# Changing a minibinder against a tRNA ligase B5 domain

Target sequence: MHNRSYVMGLGEINRSLGLDLSLSAAKSYMERMMHSVDTIDESTLRVRVHDIRSDVLHKCDLIEDIAIAHGFNNFRR

Starting binder sequence: SNEAVVSRLQEIVEPYRKNYGAKIMLRLLSKWKAAKARGTGSKINRQRINMLRMKIHLAVYLLPAEIRERFMEALKFLKPQ

Here is the predicted structure of the unmutated complex.
Amino acid sequence: MHNRSYVMGLGEINRSLGLDLSLSAAKSYMERMMHSVDTIDESTLRVRVHDIRSDVLHKCDLIEDIAIAHGFNNFRR
Amino acid sequence: SNEAVVSRLQEIVEPYRKNYGAKIMLRLLSKWKAAKARGTGSKINRQRINMLRMKIHLAVYLLPAEIRERFMEALKFLKPQ
Repeated sequence: MHNRSYVMGLGEINRSLGLDLSLSAAKSYMERMMHSVDTIDESTLRVRVHDIRSDVLHKCDLIEDIAIAHGFNNFRR
Repeated sequence: SNEAVVSRLQEIVEPYRKNYGAKIMLRLLSKWKAAKARGTGSKINRQRINMLRMKIHLAVYLLPAEIRERFMEALKFLKPQ
């Protein structure tokens, strides 16, 4: 199934990554990876995947995106 | 060739395959090879290959520090589709 919109929980994200990101940080990392992100509530994001990101097929690819963006940002300091 | 470059990149990272950042990089390199094997005739697949290349560049900073410079030197030869 080729889904273009994903509902992601902050707990799910943090558990998968072993991190303690704020919702705003997780949203920012998704946006840096070219996704459009809406805040649904205090712990939930809607991630819309642009057609150019044809490498994103599952939620795990979005978790991968956050890991990459997080590592890149923290390394640059 | 790009395929030879990616194989070289895999060789650099493989000894560190249990490291978290290295696991991410090996997954990206594997996905790149799988996408490239499907051919470059499809615009969607060319986009996929190029997005994976971008992610490989970004993920360098997740790699163990001792291989980062050598990885970056080899990465210079990986060209877009």

The target is the B5 domain of the probable phenylalanine–tRNA ligase beta subunit from Encephalitozoon cuniculi. Its site combines acidic residues (Asp55, Asp61, Glu64, Asp65), a loop around Ser54, and a hydrophobic surface (Met33, Ile68, Phe72, Phe75). The 81-residue binder meets it mainly through helices 2 and 3.

All structures and outcomes here are predictions, with no experiments behind them. Each round changes the working design, the best so far.

## Round 1: R48V+R68Y

Does R48V+R68Y make the binder stick better? No, predicted binding is far worse. Binder Arg48 hydrogen-bonds to target Ser54 and rests against Asp55, while binder Arg68, on helix 4, lies on target Phe75. The variant has no reliable pose, and either change could be responsible.

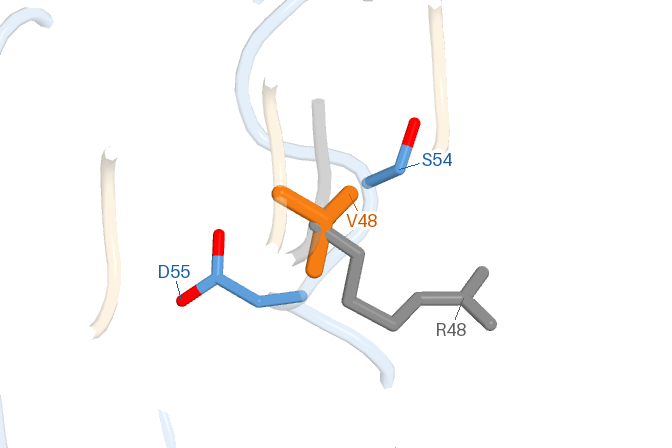
R48V near target Ser54 and Asp55, with the old side chain gray, the new one orange and target residues blue. Dashes in these pictures mark polar contacts in a single prediction; the text follows the consensus of the predictions, so the two can differ.

## Round 2: K55N

In which direction does K55N push binding? Sharply downward, in the model. Binder Lys55, on helix 3, forms salt bridges with target Asp55, Glu64 and Asp65. Short, neutral asparagine cannot, which probably explains why no convincing complex emerges.

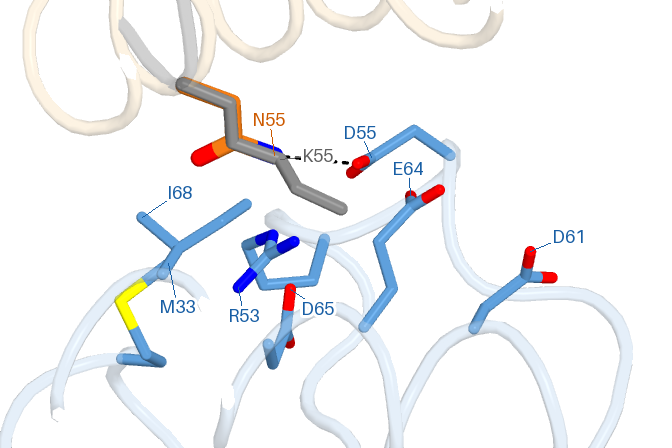
K55N near target Asp55, Glu64 and Asp65.

## Round 3: Y20A+K31R

What would you expect from Y20A+K31R? Stronger predicted binding, so both changes stay. On binder helix 2, Arg31 keeps lysine's salt bridges to target Asp61 and Glu64 and adds a hydrogen bond to the Asp55 backbone. Its branched tip may help, though trimming binder Tyr20, which only grazes the target, could also contribute.

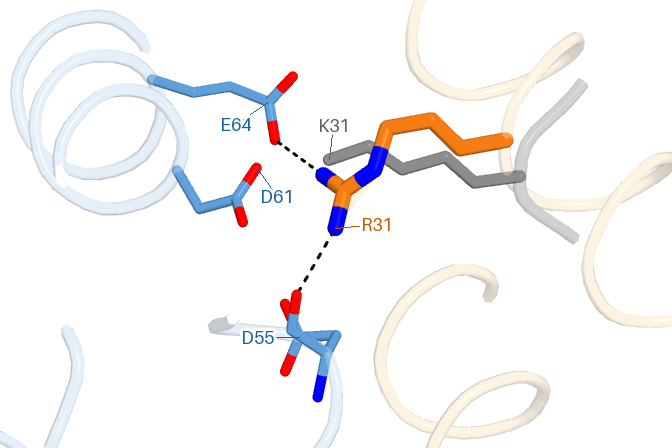
K31R near target Asp55, Asp61 and Glu64.

## Round 4: M25A+I44E

Does M25A+I44E tend to improve or spoil binding? It improves predicted binding, and both changes are kept. Binder position 25 makes no lasting contact either way, and Glu44 retains isoleucine's backbone hydrogen bond to target Ser54. Binder Arg68 settles back onto target Phe75, but the cause of the gain is unclear.

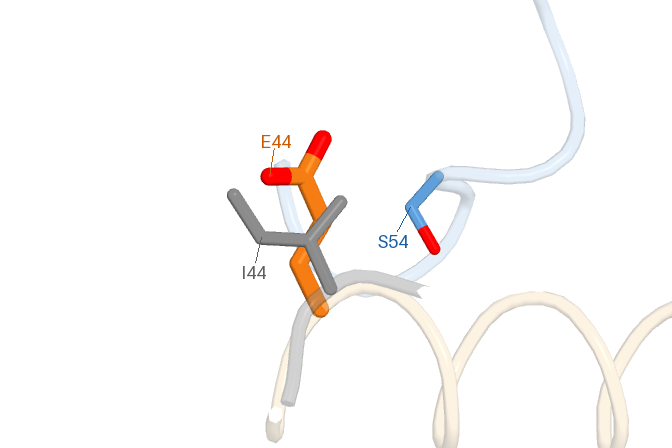
I44E near target Ser54.

## Round 5: L52V+R68I

Will L52V+R68I give a tighter hold? No, modelled binding is much worse. Binder Val52 only brushes target Asp55, where leucine packs, and binder positions 68 and 61 both lose target Phe75. The shorter side chains may lack the necessary reach.

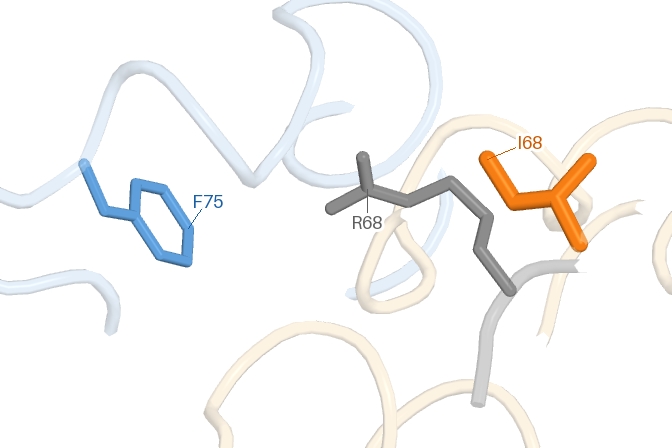
R68I near target Phe75.

## Round 6: I24L

Which way does I24L move binding? Steeply downward, by prediction. On binder helix 2, leucine keeps isoleucine's contact with target Glu64 and adds Ile68. The contacts do not explain this loss.

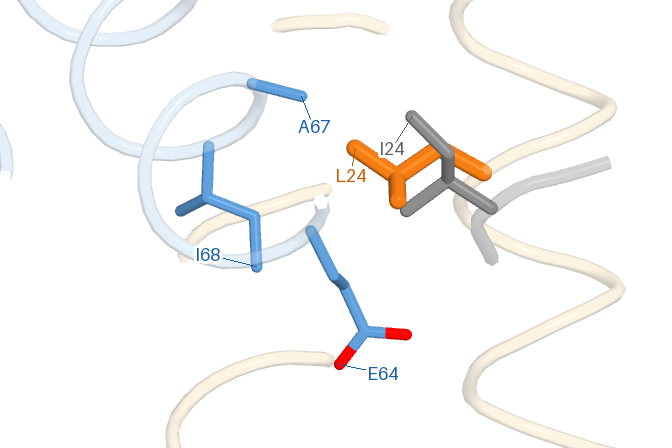
I24L near target Glu64, Ala67 and Ile68.

## Round 7: M51R+K79R

What should M51R+K79R do? Expect much weaker binding, with no dependable pose. Binder Met51 lies against target Arg53 and Asp55, whereas binder Lys79 sits in a loop without stable contact. Repulsion from target Arg53 is plausible, but the changes are not separated.

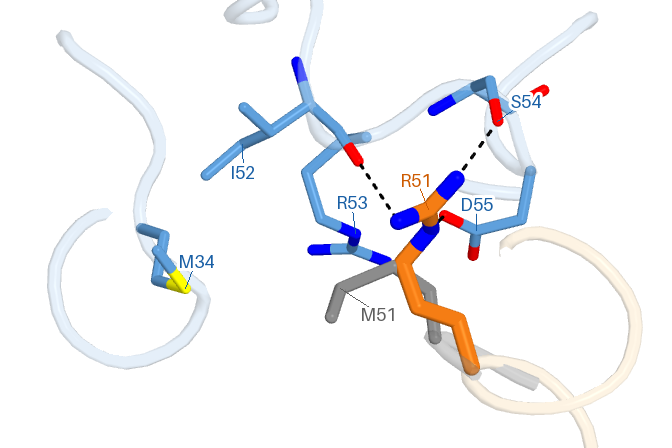
M51R near target Arg53 and Asp55.

## Round 8: V60P+A74I

Does V60P+A74I help or harm? Seemingly neither: predicted binding is similar, and the working design stands. Neither binder position holds a target contact before or after, although proline can strain a helix and binder Lys55 stops packing against target Glu64.

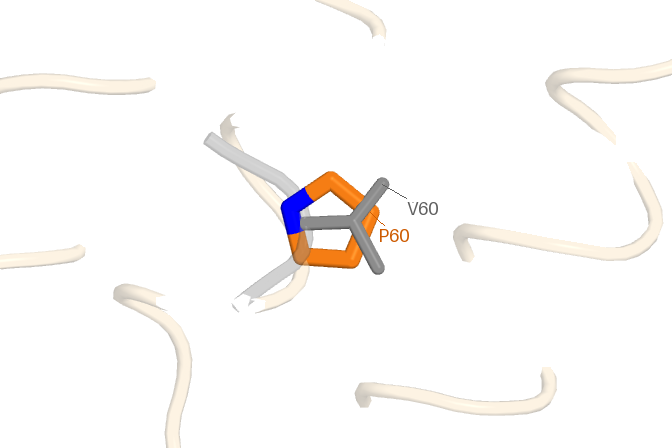
V60P, with no target residue close enough to draw.

## Round 9: M54W

Does M54W make the binder stick better? Yes, predicted binding improves, and the change carries forward. Binder Met54, on helix 3, only skims target Met34. Tryptophan's broad ring packs against target Met33, Met34 and Arg53, probably covering underused surface. Meanwhile, binder Glu44 gains a hydrogen bond to target His2, and binder Arg31 loses its bridge to target Glu64.

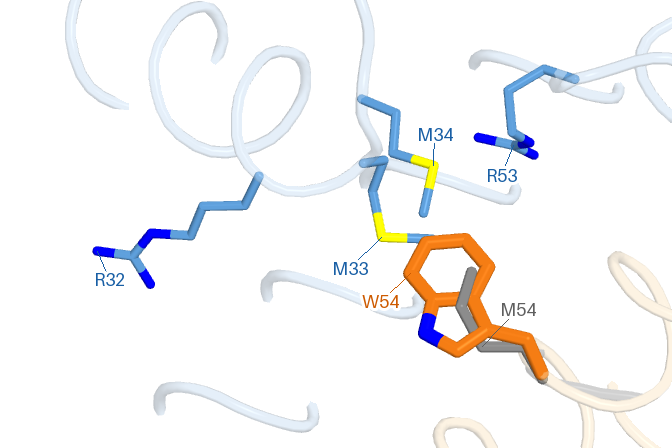
M54W near target Met33, Met34 and Arg53.

## Round 10: R27D

In which direction does R27D push binding? Far downward, as computed. Binder Arg27 pairs with target Asp61 and Glu64. Aspartate gives up both salt bridges and puts a negative charge beside that glutamate, likely turning attraction into repulsion.

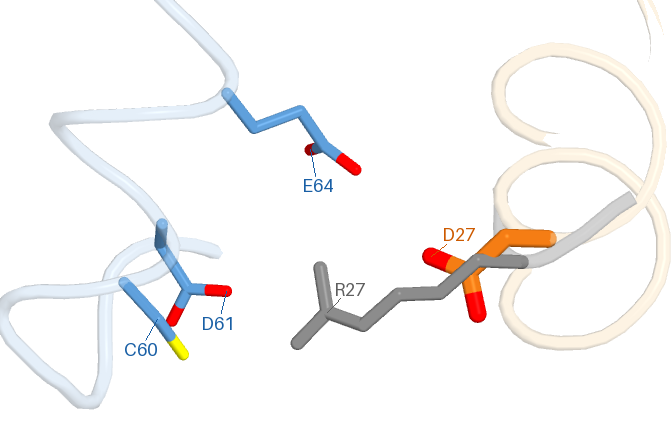
R27D near target Asp61 and Glu64.

## Round 11: L28R+R31K

What would you expect from L28R+R31K? Much weaker predicted binding. Binder Leu28 rests on target Glu64, and its arginine replacement bridges to target Asp55, Asp61 and Glu64. However, binder Lys31 loses arginine's contacts, and binder Lys55 loses target Asp55. The new charge may displace existing partners.

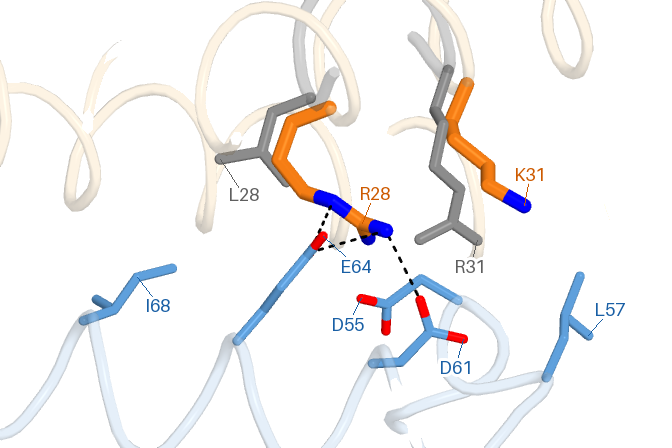
L28R+R31K near target Asp55, Asp61 and Glu64.

## Round 12: Q47R+L62Y

Does Q47R+L62Y improve or spoil binding? It badly spoils modelled binding. Binder Gln47 hydrogen-bonds to the backbone of target Asp51 and Ile52, while arginine merely packs against that loop. Binder Tyr62 keeps target Gly71 but loses leucine's contact with Ile68. Either loss could matter.

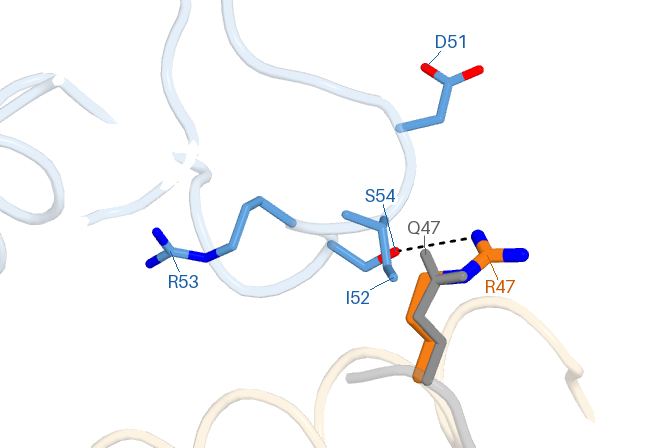
Q47R near target Asp51, Ile52 and Ser54.

## Round 13: L28D+R31Y

Does L28D+R31Y strengthen the hold? No, predicted binding falls steeply and the pose becomes uncertain. Binder position 28 brings negative charge toward target Glu64, while position 31 gives up the positive charge paired with target Asp61. Both probably suit this acidic patch poorly.

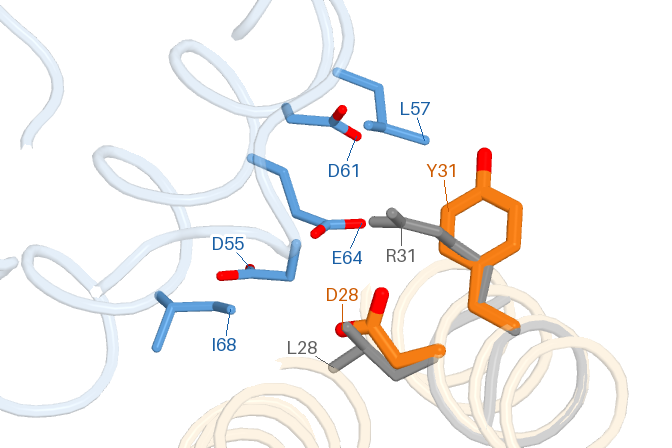
L28D+R31Y laid onto the earlier design's pose, near target Asp55, Asp61 and Glu64.

## Round 14: M51Y

Where does M51Y send binding? Downward, in the prediction. Binder Tyr51 keeps methionine's contacts with target Ile52, Arg53 and Asp55 and adds Met34. Yet binder Trp54 loses target Arg53, and binder Gln47 loses its bond to target Asp51, suggesting that the ring crowds its neighbours.

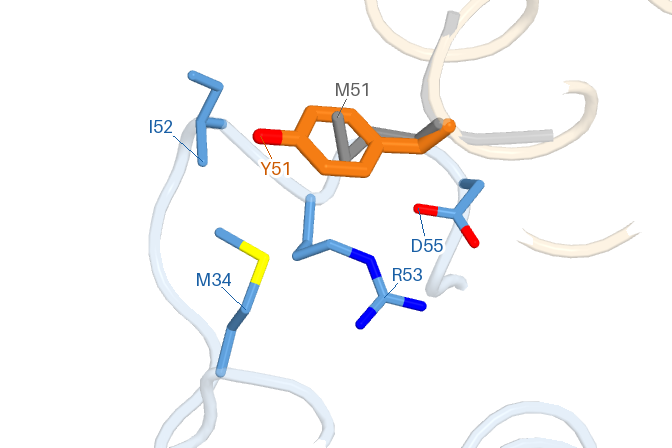
M51Y near target Met34, Ile52, Arg53 and Asp55.

## Round 15: I24A+Q47M

What should I24A+Q47M do? Expect weaker binding. Binder Ala24 no longer reaches target Glu64 and Ile68, and binder Met47 only grazes the loop to which glutamine hydrogen-bonds. This pair alone cannot show which loss counts.

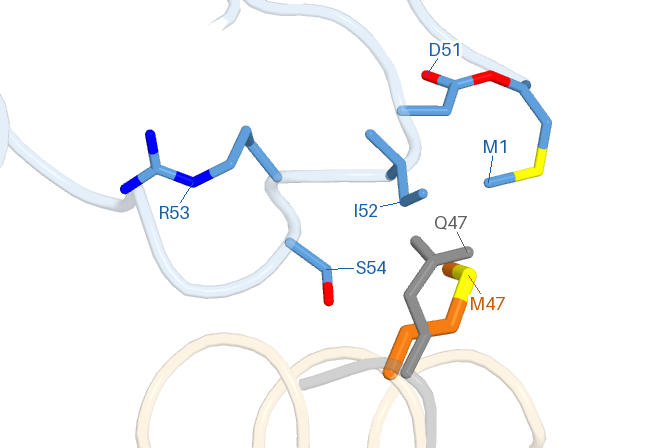
Q47M near target Asp51, Ile52 and Ser54.

## Round 16: L28I+R31L

Does L28I+R31L help or spoil binding? It greatly weakens predicted binding. Binder Ile28 still lies against target Glu64, but binder Leu31 loses the bonds to target Asp55 and Asp61. Removing arginine is the likelier cause, though it is not isolated.

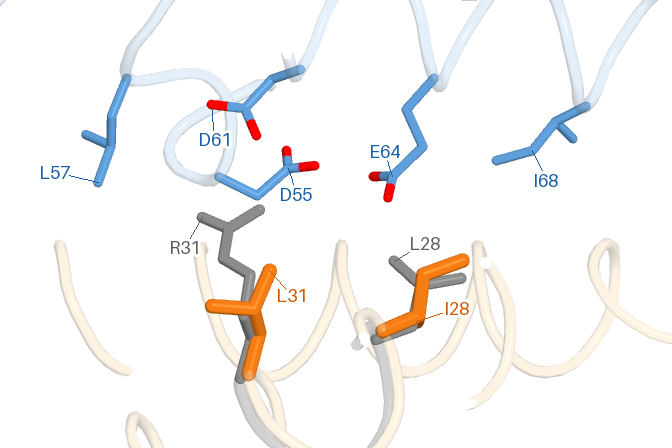
L28I+R31L near target Asp55, Asp61 and Glu64.

## Round 17: Q47M+N50R

Does Q47M+N50R make the binder stick better? No, predicted binding stays roughly level, and neither change is kept. Binder Met47 packs against target Ile52 without glutamine's hydrogen bonds, and binder position 50 stays out of steady contact. This hints that I24A drives the loss in round 15.

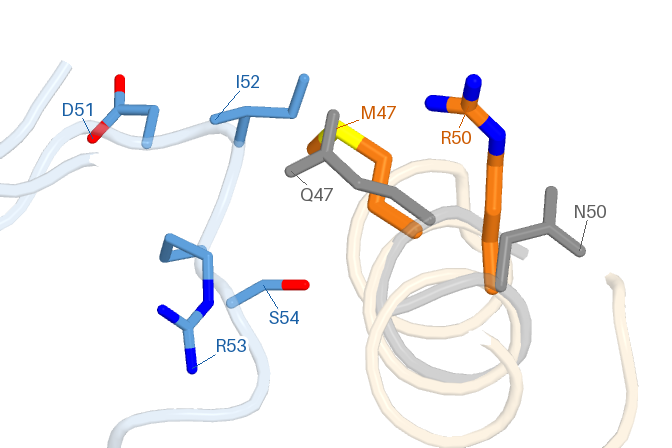
Q47M+N50R near target Asp51, Ile52 and Ser54.

## What this target wants

The best design comes from round 9 and carries Y20A+M25A+K31R+I44E+M54W. It has a confidently modelled interface and is predicted to bind far better than the start.

Final sequence: SNEAVVSRLQEIVEPYRKNAGAKIALRLLSRWKAAKARGTGSKENRQRINMLRWKIHLAVYLLPAEIRERFMEALKFLKPQ

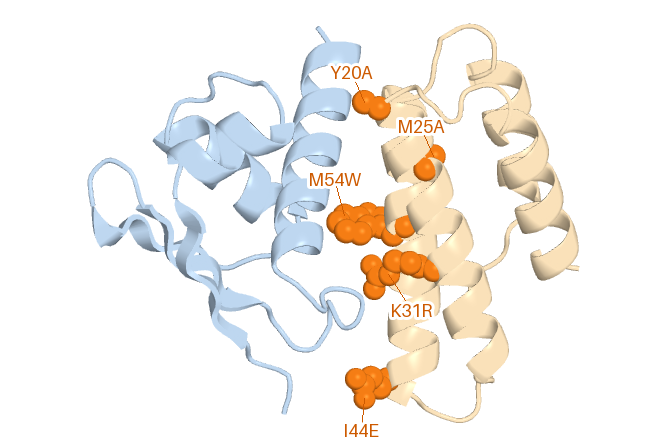
The final complex, with the target pale blue, the binder pale orange and changed side chains as orange spheres.

The predictions favor long, positive side chains facing the target's acidic patch: binder Arg27, Lys55 and probably Arg31. They also favor tryptophan at binder position 54, against target Met33, Met34 and Arg53, with isoleucine at 24 and flexible methionine at 51.

Binder Glu44, Gln47, Arg48 and Leu52 hold the target's loop, though the glutamine appears replaceable by methionine. Binder Leu58, Tyr61, Leu62 and Arg68 cover the hydrophobic surface. None of these is tested alone.

The models argue against removing or reversing the binder's positive charges at the acidic patch, placing a ring at 51, or disturbing Ile24. More cautiously, they discourage a charge at 28 and replacing Arg68. An added contact appears worthwhile only when the surrounding interface can accommodate it.